# Reshaping a minibinder against (R)-specific enoyl-CoA hydratase

The target was the (R)-specific enoyl-CoA hydratase from Pseudomonadota.

Target sequence: MSDFHVKVGDGATFTKTVSESDVYLFAGITGDLAPNHVNKAYMEKSSYGKLMAHGALMVGYMSTASSKAIEHCRDADETPVSLGYDRLRFLKPVFLGDTVTVDYEITAIDKERRRSTADIKVTNQDGDLTAVGQHILKWVPNT

Starting binder: MTQKEIELELLLEYMQETGEEIQEDFKEAIKNGEKEDDMEFVKSEMEGFIKSLPIYFKELIKTIDE

Modelled complex:
Amino acid sequence: MSDFHVKVGDGATFTKTVSESDVYLFAGITGDLAPNHVNKAYMEKSSYGKLMAHGALMVGYMSTASSKAIEHCRDADETPVSLGYDRLRFLKPVFLGDTVTVDYEITAIDKERRRSTADIKVTNQDGDLTAVGQHILKWVPNT
Amino acid sequence: MTQKEIELELLLEYMQETGEEIQEDFKEAIKNGEKEDDMEFVKSEMEGFIKSLPIYFKELIKTIDE
């Protein structure tokens, strides 16, 4: 009966076309200028053939989806803080121009520890699963 | 090893590790006396995994089909 800020089944989706500006800004902000993301001629020689997004950019989109999933809790007396992601796997490359959808869904709540766990799936425009993982939020009292 | 074989291995590994963690949580909840909060946590984990299985298997089937 005791309510929590979120419940199992709460979630959100976030859909975005991965643009050159997304990838180049992420590379600039993080300093990750690996040729996979910024050197088209280099990637044309690879088996992949074209520039790809950083796997970590997908985690950035997962963070967006988590924020959307909990936006109804903005006036809560606790602050949700990301503790981490578990079992992240980047199953397929995401290329510039792909449209990805992040599905974020809360699957477990630990009231004693003040945590929520969410399952995350990233799919592309073809319905292919490109990344998976789990996300842990800690709900910290505002006291 | 092909790119599809790598993707297949990663998804199979993810499914296996997720299932193993749930199994371990269940065993621990039983060992600790089947407390209501522990059993509800494990139940939620299992229900989430069940909900996800069709998505994972559809992806695996695609990799079989090429």

Every structure and binding outcome here was a computed prediction, not a measurement.

## The first helix and the start of the second

The first mutant carried E7S, and what happened to predicted binding was that it went up. The starting binder had no reliable placement on the target. With serine at this spot in its first helix, it hydrogen-bonded to the backbone of target L91 and rested against K92. A short hydroxyl side chain probably suited that close approach better than a long, charged glutamate. This mutant became the parent sequence, the base for further changes.

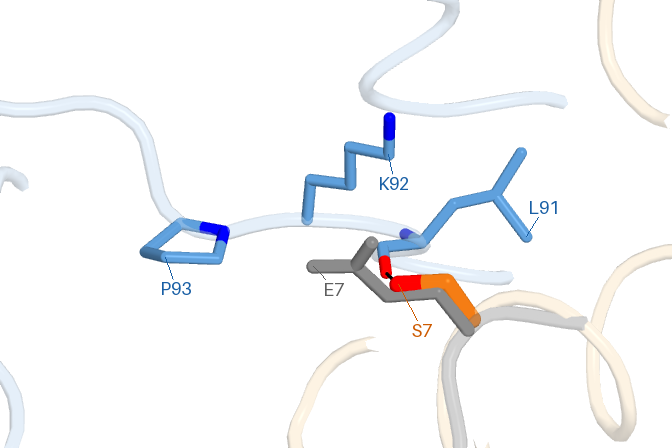
E7S beside target L91, K92 and P93, with the old side chain in gray, the new one in orange and target residues in blue. These views use one predicted model apiece and draw its polar contacts as dashes; only those that persist from model to model count as bonds in the text.

Together, E21S and D37N in the binder were expected to raise affinity. On the first helix, E21 gave up a salt bridge with target R87, which serine only grazed. On the second, D37 had lacked a steady partner, whereas asparagine hydrogen-bonded to target D110 and the K111 backbone and leaned on E112. Removing a negative charge beside that acidic patch may have helped, though the two changes were not separated here. Both were kept.

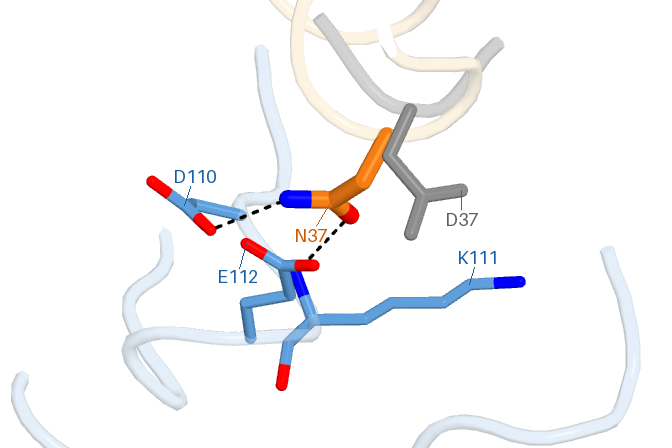
D37N with target D110, K111 and E112.

## Around target R87, R89 and L129

With Y14F and E59L, modelled affinity decreased sharply, and the binder lost its defined position. Binder Y14 had nestled against target R87, R89, V132 and G133, hydrogen-bonding to Q134 and the G133 backbone. Binder E59, on the second helix, had formed a salt bridge with target K92 and a hydrogen bond to the L129 backbone. Both replacements removed polar groups, so either could have been responsible. Neither was retained.

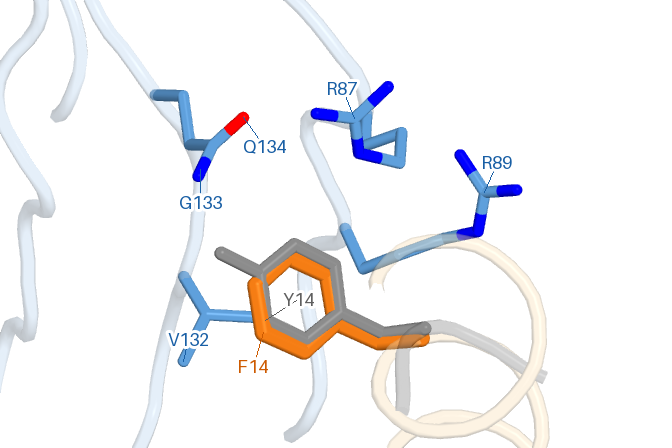
Y14F among target R87, R89, V132, G133 and Q134.

The E13F mutant looked like a long step backward in the predictions. E13, on the binder's first helix, had made a salt bridge with target R89, and with phenylalanine there no convincing complex emerged. An aromatic ring can stack on arginine, but it cannot supply the opposite charge, which was probably what mattered. The parent sequence kept E13.

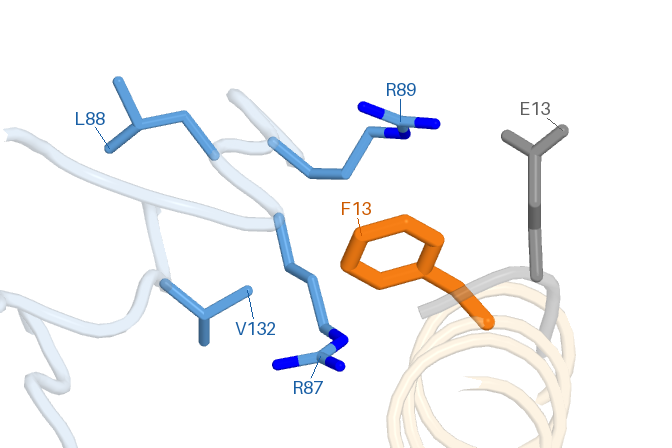
E13F near target R87, L88, R89 and V132.

With S21Y and E59Y in place, predicted binding fell. Binder Y21 lay against target R87, while Y59 preserved the contacts with target D128 and L129 but lost the K92 salt bridge. Nearby, binder K62 moved its hydrogen bond from the backbone of target G127 to that of D126. The bulky rings may have fitted less comfortably, but the contacts did not single out a cause. Both changes were dropped.

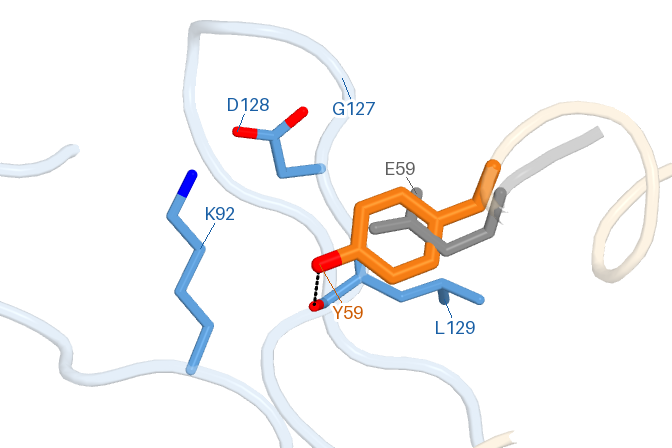
E59Y with target K92, G127, D128 and L129.

What happened with Y14W and E45R was that computed binding went down. Tryptophan covered the same target residues as binder Y14 and bonded to the backbone of target R87, but the hydrogen bonds to G133 and Q134 disappeared. Binder E17 also lost its packing against R87. On the second helix, E45 had only brushed target T107 and A108; arginine reached Q134 but brought a positive charge close to R87. Lost bonds or repulsion could each explain the result, and the parent sequence stood.

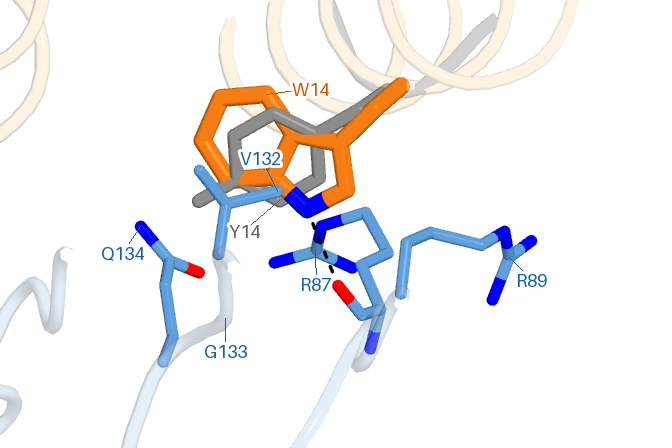
Y14W surrounded by target R87, R89, V132, G133 and Q134.

## The target strands at L91 and K121

L10A in the binder was expected to raise affinity for the target. This first-helix leucine had pressed against target L91, whereas alanine made only glancing contact with R89 and L91. Meanwhile, binder Y56 on the other helix gained a hydrogen bond to target D119. Trimming the side chain may have let the whole binder settle differently. A10 joined the parent sequence.

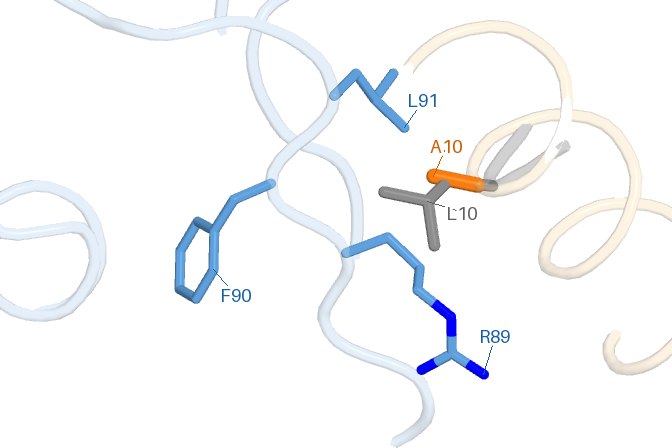
L10A next to target R89, F90 and L91.

In the case of S52N, predicted affinity decreased. Serine on the binder's second helix had hydrogen-bonded to target K121, and asparagine bonded to both K121 and D119. However, binder Y56 stopped packing against target K121 and L129. The added bond apparently did not repay the disturbance to this neighbour a helical turn away, so S52 stayed.

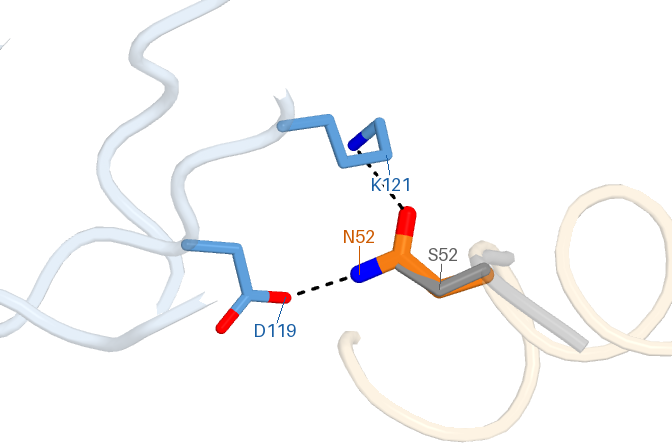
S52N with target D119 and K121.

## Charged patches at target E112, R89 and E105

Honestly, the E36F mutant looked like a step backward for predicted binding. Neither residue at this second-helix position held a lasting contact with the target, yet neighbouring binder N37 lost its hold on target D110, K111 and E112. That loss seemingly outweighed gains elsewhere, including a salt bridge from binder E66 to target K92. The change was discarded.

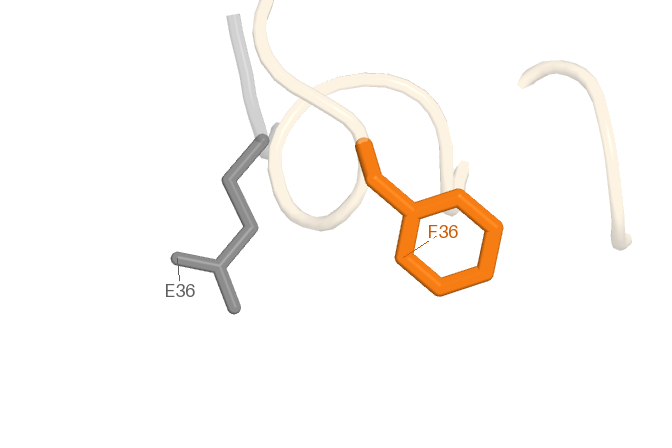
E36F, with the old binder laid onto the new pose and no target residue near enough to draw.

With E13R and E17D in place, modelled binding fell steeply, leaving no dependable arrangement of the complex. Both first-helix glutamates had formed salt bridges with target R89, and E17 had also rested on R87. One change reversed a charge and the other shortened an acid's reach, plausibly spoiling the match to these arginines. Neither was carried forward.

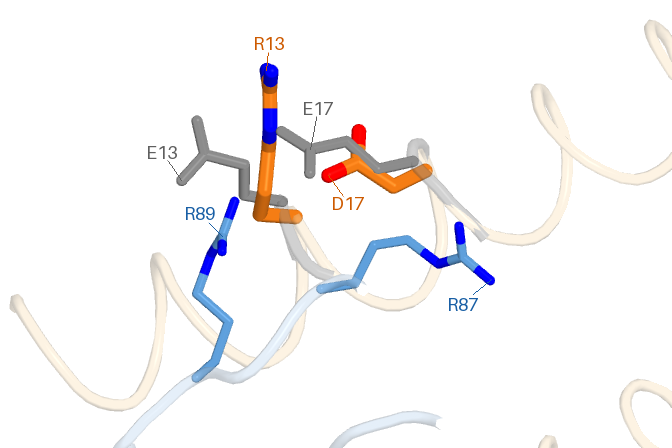
E13R and E17D near target R87 and R89, with the mutant laid onto the earlier design's pose.

What K51E did to predicted binding was bring it down. Lysine on the binder's second helix had made a salt bridge with target E105, and glutamate put a negative charge beside that same acid. Turning attraction into repulsion was the likely cost, and the parent sequence kept K51.

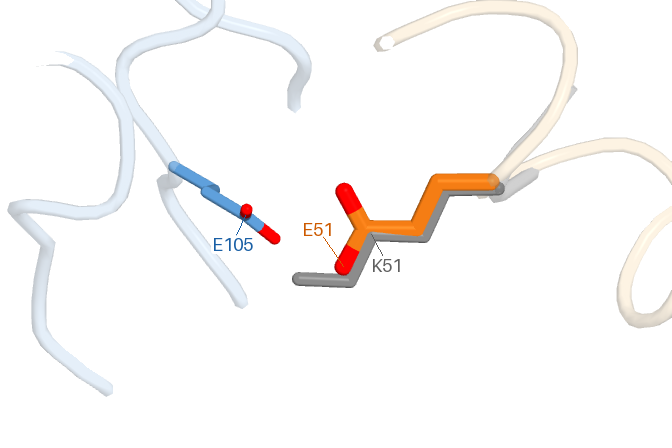
K51E beside target E105.

## The target surface at A108

The pair M15I and S44G was expected to raise affinity. Binder position 15, in the first helix, had no stable target contact before or after. In the second helix, S44 had sat against target A108, while glycine only skimmed T107 and A108. Elsewhere, binder N37 gained a hydrogen bond to the target E112 backbone, binder E59 gained packing on target D128, and binder E66 formed a salt bridge with target K92.

Glycine usually costs a helix some stability, but here it may have allowed a closer fit. Isoleucine could equally have adjusted the binder's own packing. Both entered the parent sequence.

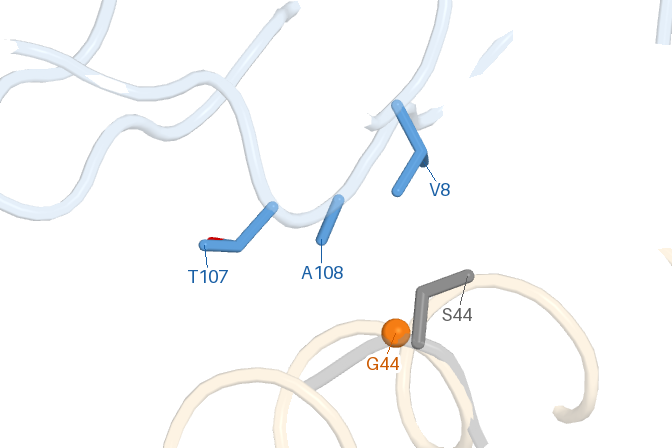
S44G with target V8, T107 and A108.

## The first helix against target L91 and R87

Given S7E and T18Q together, predicted affinity decreased greatly, and the binder no longer had a clear docking position. Binder S7 had hydrogen-bonded to the target L91 backbone, and binder T18 to target R87. Both replacements were longer. Glutamate at position 7 was suspect because the starting binder had carried it too, but glutamine's share remained unknown. The pair was set aside.

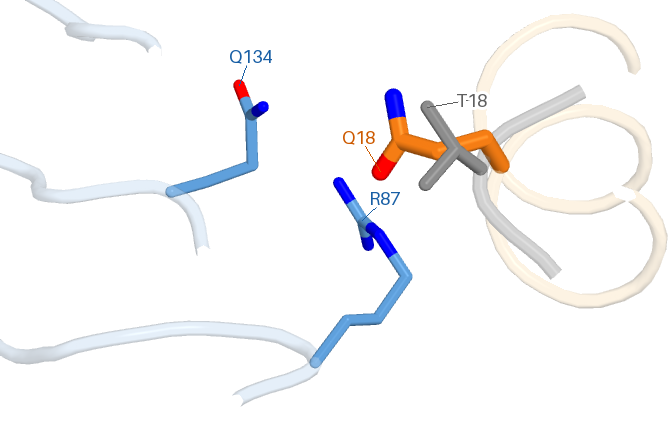
T18Q near target R87 and Q134, with the mutant superimposed on the earlier design's pose.

The S7D mutant looked like a major setback for computed binding. Where serine had bonded to the backbone of target L91, aspartate yielded no trustworthy complex. Although shorter than glutamate, it is also negative and normally cannot donate a hydrogen bond, suggesting that shortness alone was not enough. S7 remained.

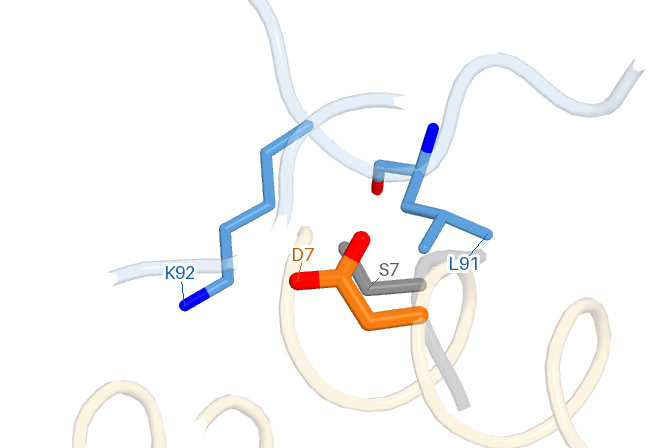
S7D by target L91 and K92, with the mutant overlaid on the earlier design's pose.

With S7V and K51Y in place, predicted binding plunged, and the binder's placement became uncertain. Valine lacked the hydroxyl that serine had offered the target L91 backbone, and tyrosine lacked the charge that lysine had paired with target E105. Both binder positions had been sensitive when changed alone, so both may have contributed. Neither change was kept.

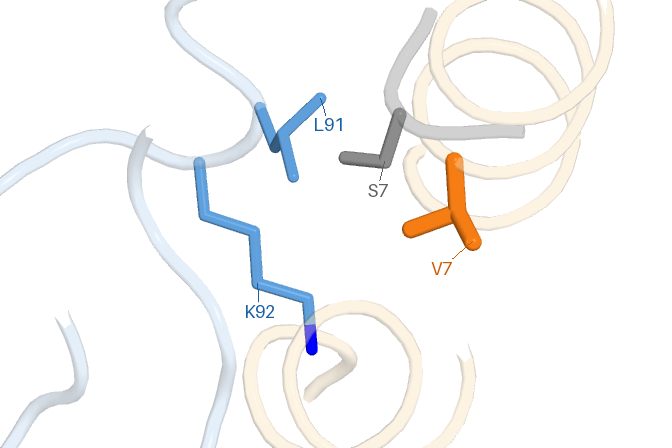
S7V by target L91 and K92, with the mutant placed on the earlier design's pose.

What happened with S21E was that modelled binding went far down. In the parent sequence, binder S21 had by now formed a hydrogen bond to target R87. Restoring the original glutamate left no credible bound arrangement, even though it had once made a salt bridge with that arginine. The interface as it now stood seemed to need a compact partner more than an opposite charge, and serine stayed.

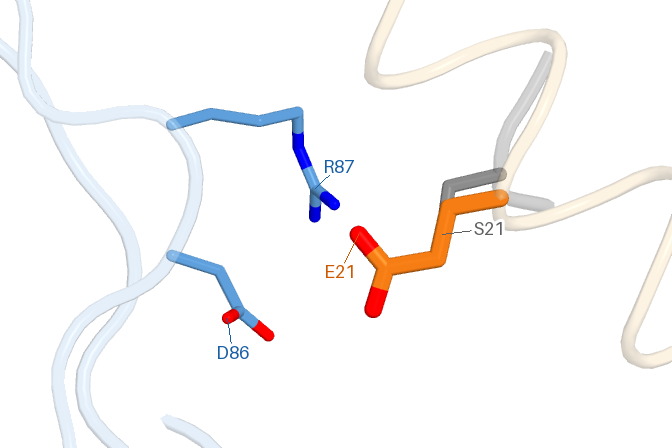
S21E near target D86 and R87, with the mutant laid over the earlier design's pose.

## The target loop around D128

K31A and E59Q in the binder were expected to raise affinity. Position 31, on the first helix, had no persistent target partner in either form. E59 had paired with target K92 but also sat close to the negative D128. Glutamine gave up the salt bridge and shed the like charge, while still packing against D128 and L129 and bonding to the L129 backbone.

Binder K62 shifted its hydrogen bond from the target G127 backbone to that of D126 and settled against D128, while binder S52 lost a bond to target D119. Relief of repulsion was a plausible explanation, although K31A could have contributed. Both changes were kept.

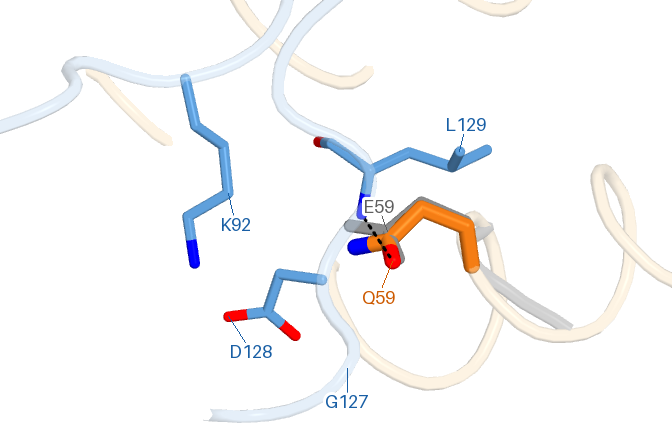
E59Q among target K92, G127, D128 and L129.

## The whole interface

The best design combined E7S, L10A, M15I, E21S, K31A, D37N, S44G and E59Q. It was predicted to bind far better than the starting binder, with a confidently modelled interface.

Final binder: MTQKEISLEALLEYIQETGESIQEDFKEAIANGEKENDMEFVKGEMEGFIKSLPIYFKQLIKTIDE

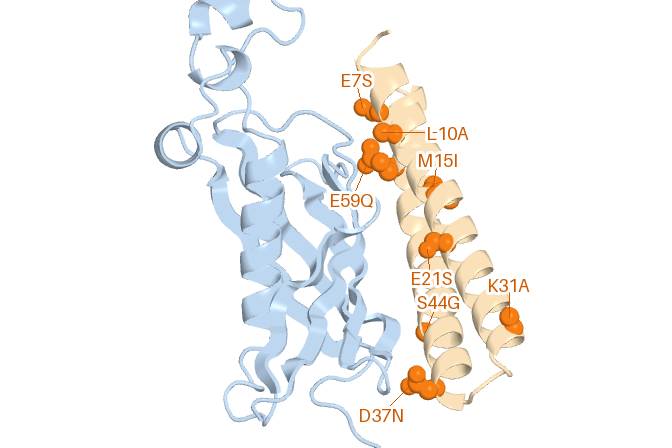
The final complex, with the target in pale blue, the binder in pale orange and side chains that differ from the start as orange spheres.

On the binder's first helix, the predictions favored small hydroxyl side chains at positions 7 and 21, facing the target L91 backbone and R87. They also favored retaining tyrosine at 14, which combined packing with hydrogen bonds, and glutamates at 13 and 17 near target R89, although positions 14 and 17 were only altered alongside others. Binder Q3 met target Y48 and P93, binder L11 covered target L91, and binder T18 bonded to target R87.

On the second helix, the favored design placed neutral amides, N37 and Q59, beside the target's acidic patches at D110 and D128, and a positive K51 opposite target E105. Binder F41 lay across target A108 to D110, while the small S52 and the larger I55 and Y56 gathered around target K121. Toward the binder's end, K62 and E66 formed salt bridges with target D128 and K92, respectively. Small residues at binder positions 10 and 44 accompanied better predicted binding despite making less contact.

The predictions argued against acids at binder positions 7, 21 and 51, against losing the acid at 13, and against added bulk at 36 or 52 that disturbed a neighbour's contacts. Overall, they favored compact hydrogen-bonding side chains around the existing hydrophobic contacts, with charges that suited the whole surrounding patch of the target.